Biochemist: The target is a DUF4160 domain-containing protein, possibly just one domain of it: MPQILRIGPYTIYFWSNENNPLEPIHVHIAEGTPSENATKIWITSTGKTLLSNNSSHIPDRILRKIMRIIESNSAAIIEKWINQFGEIRYFC

The starting binder is a nanobody, numbered sequentially along its chain: EVQLLESGGGEVQPGGSLRLSCAASGFTFSIYIMSWYRQAPGKQREWVSTILSNGHTKYAESVKGRFTISRDNAKNTLYLQMSSLRAEDTAVYYCAKLKFNEPGDYGEDNVDYWGQGTLVTVKP

Computed backbone of the complex, before any changes:
């Protein structure tokens, strides 16, 4: 599991075994240990973010801040995704 | 508390136009996806249109080219501009906040909160 970023108590990551079919590029946000019910964020083809769901119930203000930081790091995240999966698709 | 309050419904002649509004409160509107649904008399509620937080839009085939969904994140307001209205567009229209933004997930099970509804009647 590639850990991409840590923002205070939050870990931003993607699972290395997400395949068949490979989803559009996305990351999860977990407080502490990664879980399968973590908040999910799509990364768009322009390097922006869209909320998929907030299953971890991160306060909206904090979630907006984390999404901005993910956007600032989108190029590095995309590179790690392509290194992991060899291909990339975007939600939009 | 999440509240969604629709307005702008009414009677209109075929070929006419209406603009629906939905005032949203109780959540950070700008980061959530929003949709319109409608329910005609005697029918199941159906998806009409969805708008993502970044402004990208999707439409049911039956309304493409005639309806335009939009949002004003500064005013926490969702809109539906309806034109070229037909008798089959007569329905109660509902504003909806969705749970998930996933490909192809437009069923009612994806709705987190519903508005009260506003009636649109297209007269003969």

Where do they meet?

Structural biologist: Every structure and outcome here is predicted; nothing is measured. In the binder's CDR1 loop, T28, I31 and Y32 gather around D60 on a target helix. In CDR2, L52 and N54 rest against L50 on a target strand. In CDR3, N101 makes backbone hydrogen bonds to target W42 and S52, E102 forms a salt bridge with target K40, and P103 lies against target F91.

Biochemist: What is the expected binding outcome of T to S at position 28, in CDR1?

Structural biologist: Probably unchanged binding, so T28 stays. Serine keeps threonine's backbone hydrogen bond and packing with target D60, and adds a hydrogen bond to target R64. That bond may gain little because water competes for both partners.

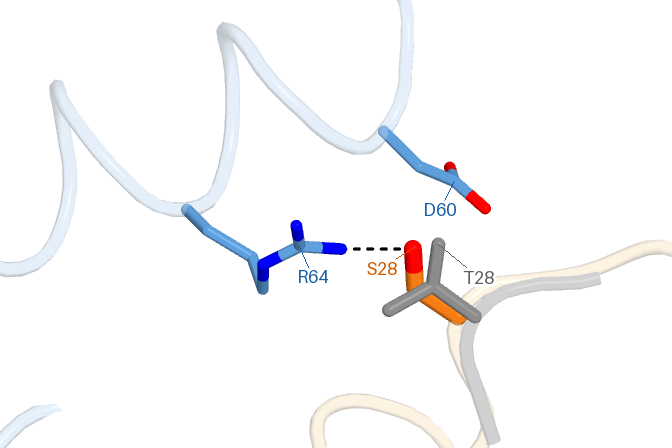
T to S at position 28 beside target D60 and R64, with the old side chain gray, the new one orange and target residues blue. Only one of the repeated predictions is pictured each time, with dashes for its possible hydrogen bonds; the text counts only contacts that most of the models share.

Biochemist: What's the verdict on N to V at position 101, in CDR3?

Structural biologist: Unfavourable, with weaker predicted binding. N101 bonds through its backbone to target W42 and S52 and touches F91. The valine candidate cannot be placed reliably, so its contacts are unknown. Branching close to the backbone may suit this loop poorly.

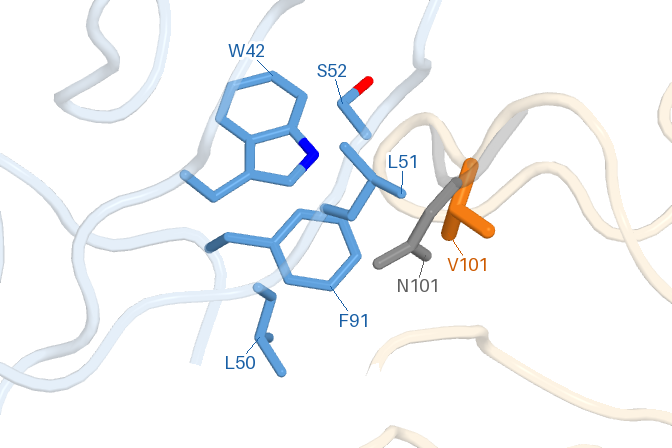
N to V at position 101, with target W42, S52 and F91.

Biochemist: If the variant with T to L at position 28 were made, would it lose grip on the target?

Structural biologist: No, its predicted grip would tighten greatly, making it the best design so far. Leucine preserves the contacts with target D60 and also lies against R64. Arginine has a hydrocarbon stretch below its charged tip, which probably suits a longer nonpolar neighbour. L28 is carried forward.

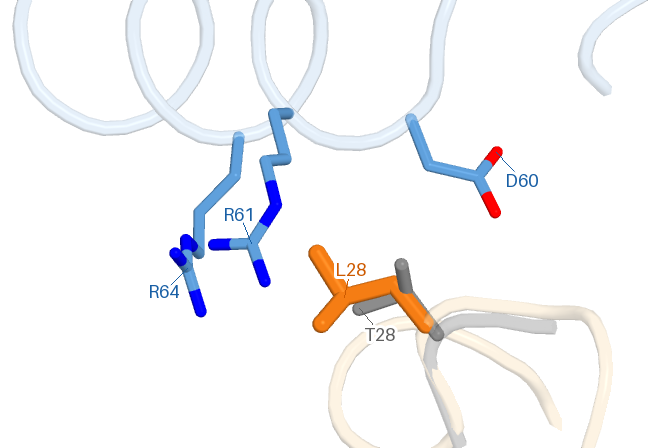
T to L at position 28, with target D60, R61 and R64.

Biochemist: What should we expect from K to L at position 99, in CDR3?

Structural biologist: Probably diminished binding. Lysine and leucine both only graze target S52 and N53, so the contacts don't explain the decline. K99 stays.

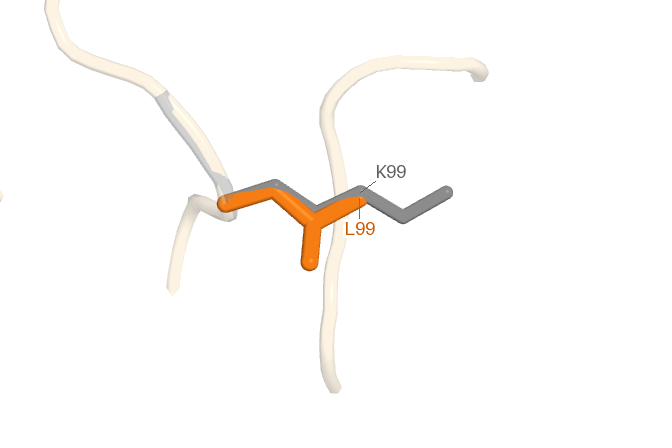
K to L at position 99, with no target residue near enough to draw.

Biochemist: What's the verdict on N to T at position 110, further along CDR3?

Structural biologist: Favourable: predicted binding improves, and T110 joins L28 in the best design so far. Neither asparagine nor threonine touches the target consistently, but contacts shift elsewhere. Binder L52 gains packing against target L50 and F91, binder N101 trades packing against target S52 for a further backbone hydrogen bond to it, and binder F100 eases away from target N53. The benefit may be indirect, through how the loops settle.

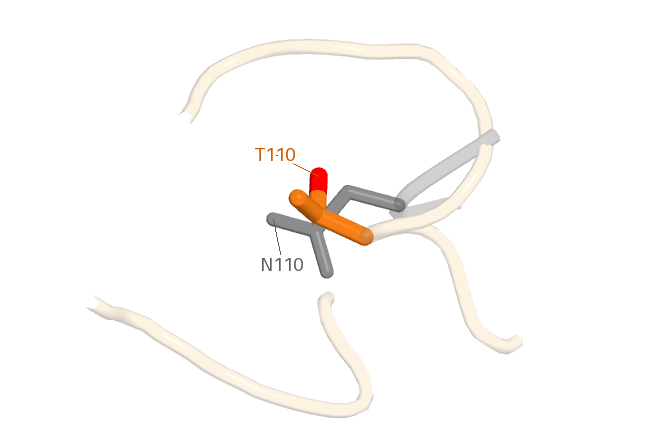
N to T at position 110, with no target residue within drawing range.

Biochemist: Would P to V at position 103, in CDR3, cost the binder its grip?

Structural biologist: Yes, its modelled grip would loosen sharply. In the best design so far, proline sits against the aromatic rings of target W42 and F91. With valine, no dependable bound arrangement emerges. Both are nonpolar, so proline's ring shape or its restraint on the backbone probably matters.

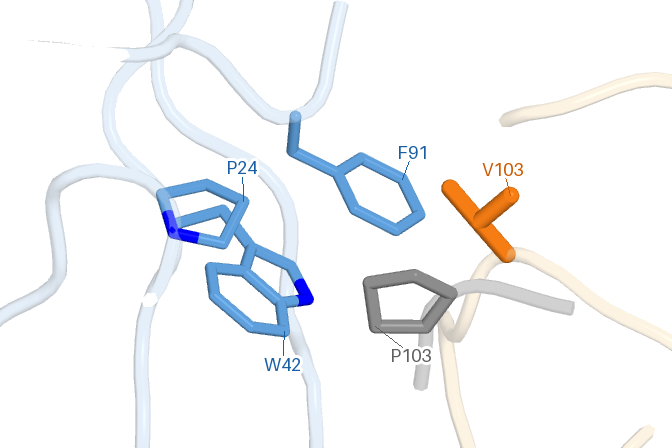
P to V at position 103, with target P24, W42 and F91.

Biochemist: What is the expected outcome of N to F at position 101?

Structural biologist: Probably weaker binding. Phenylalanine retains asparagine's backbone hydrogen bonds to target W42 and S52 and its contact with F91, so no lost contact accounts for this. The ring finds no new partner, and a small polar side chain may support the loop better.

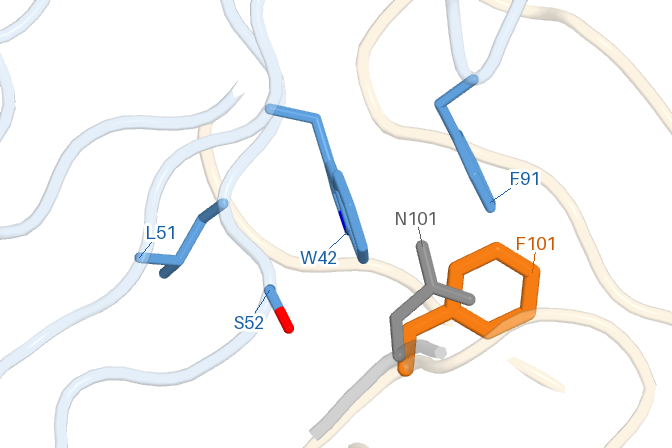
N to F at position 101, with target W42, L51, S52 and F91.

Biochemist: What's the verdict on S to I at position 53, in CDR2?

Structural biologist: Very unfavourable, with much weaker predicted binding. Serine only brushes target L50, yet the isoleucine candidate has no trustworthy placement. A residue with little direct contact may still need to be small or polar for its loop to fit.

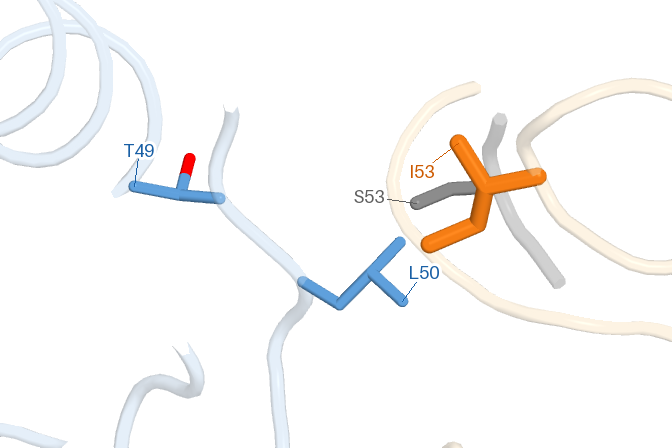
S to I at position 53, with target T49 and L50.

Biochemist: With Y to N at position 32, in CDR1, would the binder lose grip?

Structural biologist: Yes, it is predicted to lose a great deal. Tyrosine rests against target L51 and D60 and hydrogen-bonds to D60. Asparagine hardly reaches either, and binder I31 also loses its contact with D60. Tyrosine apparently supplies a broad surface and a long-reaching hydrogen bond that a short amide cannot match.

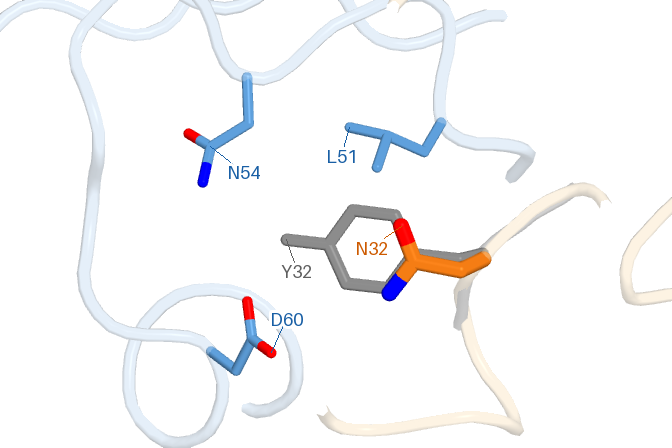
Y to N at position 32, with target L51, N54 and D60.

Biochemist: What binding outcome is expected from L to I at position 28?

Structural biologist: Probably about the same binding, so L28 stays. Isoleucine keeps leucine's contacts with target D60 and R64 and adds R61, while binder H56 picks up target C92. Either nonpolar shape seems to serve, and the extra contacts bring no clear advantage.

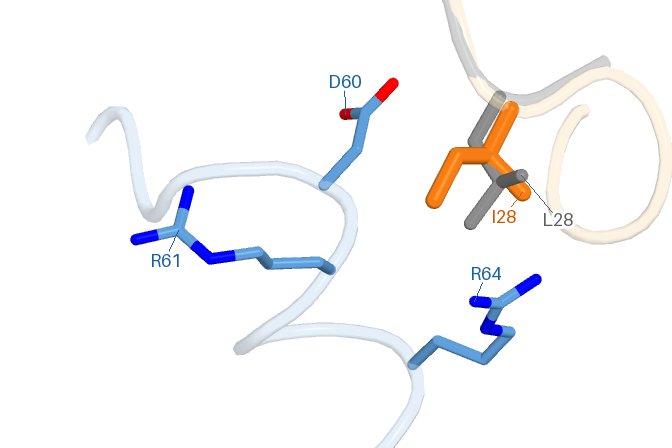
L to I at position 28, with target D60, R61 and R64.

Biochemist: What's the verdict on K to L at position 99, now that T110 is present?

Structural biologist: Unfavourable again, with weaker computed binding. Lysine skims target S52, N53 and N54, and leucine skims only S52 and N53. Such marginal contacts explain little, though both comparisons suggest that lysine's charge or flexibility is useful here.

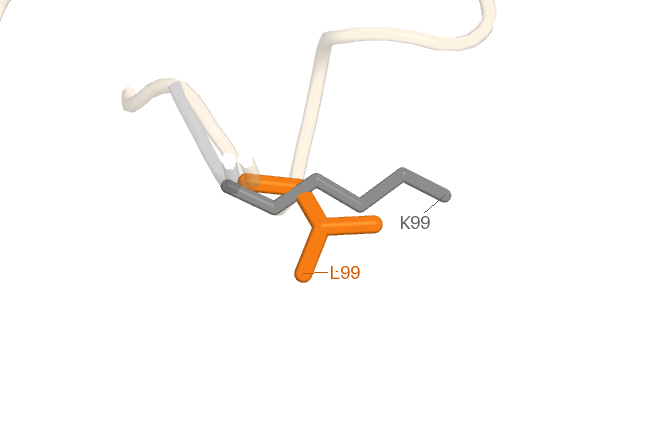
K to L at position 99, with no target residue close enough to appear.

Biochemist: Would N to L at binder position 54, in CDR2, loosen the grip?

Structural biologist: Yes, the predicted grip would loosen greatly. Asparagine lies against target L50. Leucine gives that up and makes only glancing contact with target T44, K48 and T49. It seems to bring nonpolar surface without seating it against the strands.

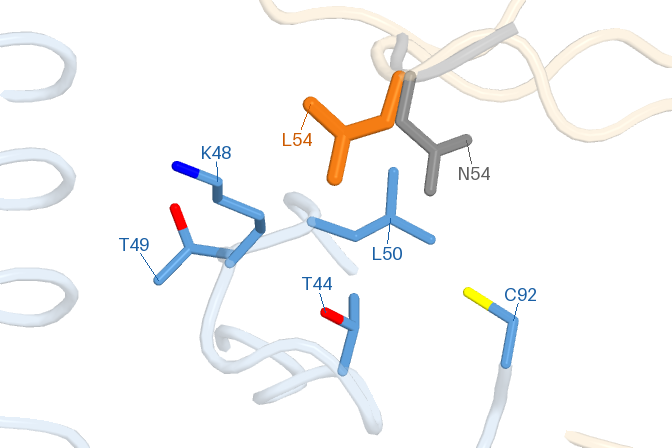
N to L at position 54, with target T44, K48, T49 and L50.

Biochemist: What is the expected outcome of P to L at position 103?

Structural biologist: Probably much diminished binding. Proline fits against target W42 and F91, whereas the leucine candidate's position on the target is uncertain. As with valine, a nonpolar side chain alone appears unable to stand in for the ring.

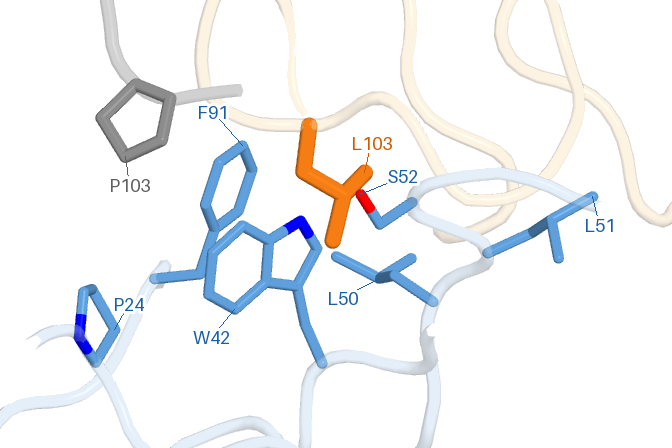
P to L at position 103, laid onto the earlier design's pose, with target P24, W42 and F91.

Biochemist: What's the verdict on L to E at position 28?

Structural biologist: Unfavourable: predicted binding weakens. Glutamate keeps the backbone hydrogen bond to target D60 and still lies against D60 and R64, but forms no salt bridge. Elsewhere, binder I31 gains target M67 and binder L52 loses target F91. A negative charge beside D60 may be costly despite the nearby arginines.

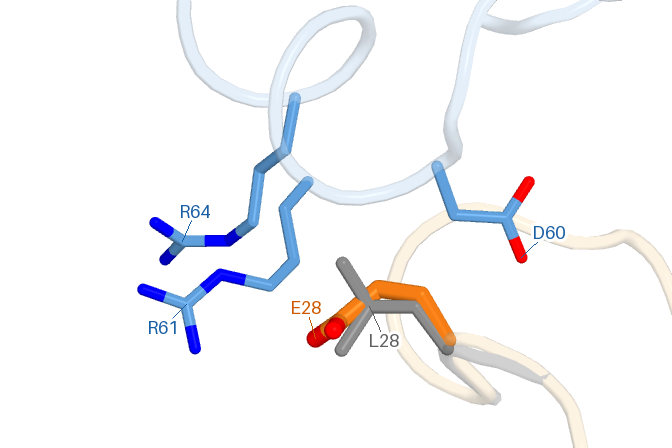
L to E at position 28, with target D60, R61 and R64.

Biochemist: If N to Y at position 101 were made, would the grip suffer?

Structural biologist: Yes, it is expected to loosen. Tyrosine preserves the backbone bonds to target W42 and S52 and the contact with F91. Binder H56 and F100 even gain contacts with target C92 and N53, respectively, so the contacts leave the loss unexplained. Valine, phenylalanine and tyrosine all trail asparagine, which suggests that its compact polar side chain suits this loop.

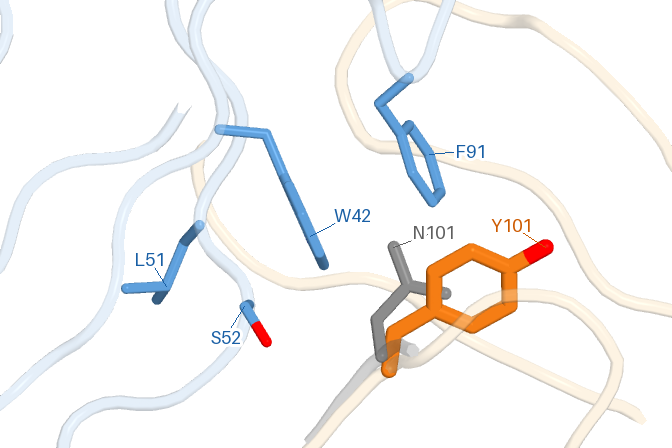
N to Y at position 101, with target W42, L51, S52 and F91.

Biochemist: What should we expect from S to L at position 53?

Structural biologist: Probably far weaker binding. Serine has just a light touch on target L50, and leucine, like isoleucine, leaves the bound arrangement unresolved. Since the two branch differently, bulk or the missing hydroxyl is a likelier cause than one particular shape.

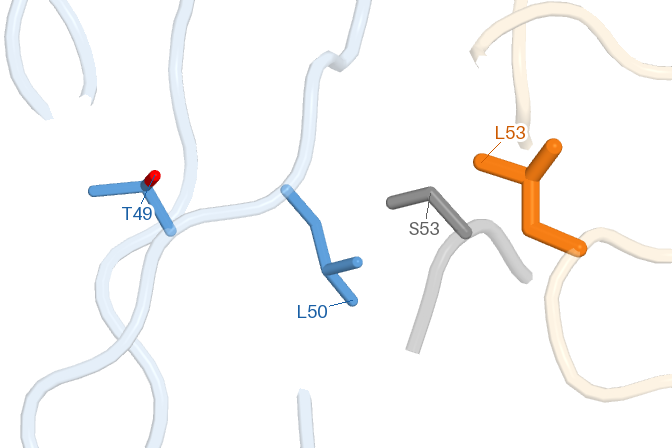
S to L at position 53, with target T49 and L50.

Biochemist: What's the verdict on F to Y at position 100, in CDR3?

Structural biologist: Neutral. Predicted binding is essentially unchanged, and F100 stays. Both rings sit at the fringe of target S52 and N53, where the added hydroxyl seems neither to find a partner nor to get in the way.

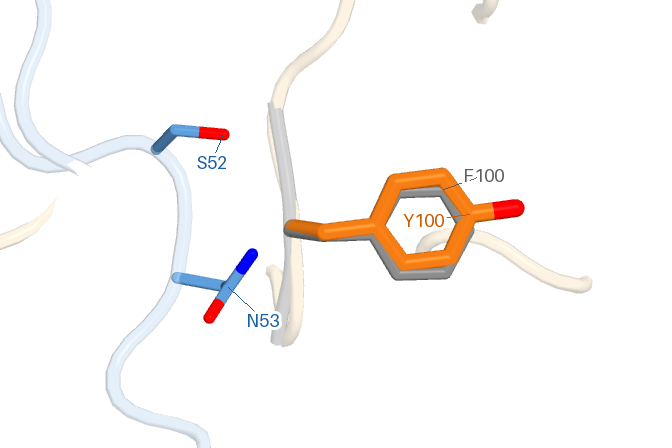
F to Y at position 100, with target S52 and N53.

Biochemist: Would N to F at binder position 54 loosen the grip?

Structural biologist: No, the predicted grip would tighten, and this candidate becomes the best design so far. Phenylalanine keeps asparagine's contact with target L50 and extends across T44, K48 and C92. Binder I33 also meets target L50, while binder L52 loses target F91. The broad, flat ring probably spans a surface that leucine fits poorly.

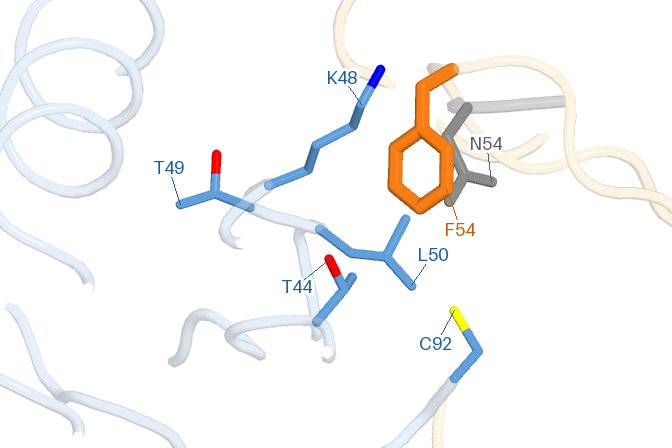
N to F at position 54, with target T44, K48, L50 and C92.

Biochemist: Which design is best overall?

Structural biologist: The one with three replacements: T to L at position 28, N to T at position 110 and N to F at position 54. It is predicted to bind far better than the start, and its interface is modelled with confidence. Its sequence is: EVQLLESGGGEVQPGGSLRLSCAASGFLFSIYIMSWYRQAPGKQREWVSTILSFGHTKYAESVKGRFTISRDNAKNTLYLQMSSLRAEDTAVYYCAKLKFNEPGDYGEDTVDYWGQGTLVTVKP

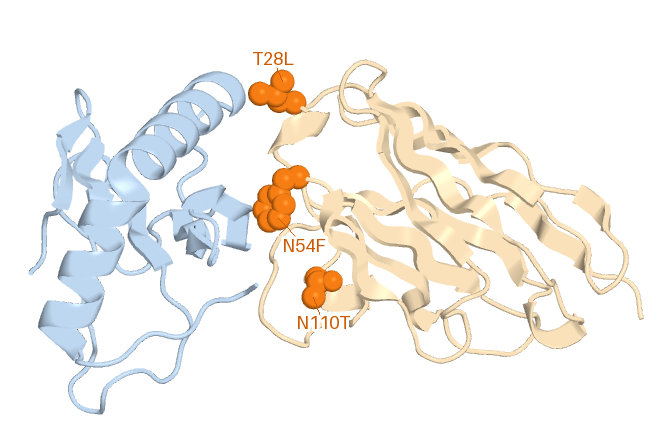
The whole final complex, with the target pale blue, the binder pale orange and side chains that differ from the start as orange spheres.

Biochemist: So what does this target want from a binder?

Structural biologist: At the target helix bearing D60 and R64, the predictions favour leucine or isoleucine at binder position 28, with I31 alongside and Y32 supplying both a ring and a hydrogen bond. Around target L50, they favour phenylalanine at binder position 54, accompanied by the nonpolar I33 and L52.

Near target W42, S52 and F91, they favour keeping the binder's N101, with its backbone hydrogen bonds, and the rigid P103. Binder E102 pairs with target K40 but also sits near the like-charged E23, and no candidate tests that balance. Away from direct contact, threonine is preferred to asparagine at binder position 110.

The predictions argue against glutamate at binder position 28, asparagine at 32, bulky aliphatic residues at 53, leucine at 54 or 99, valine or aromatic rings at 101, and valine or leucine at 103. Added nonpolar surface appears to help only where its shape fits the target and the loop can accommodate it.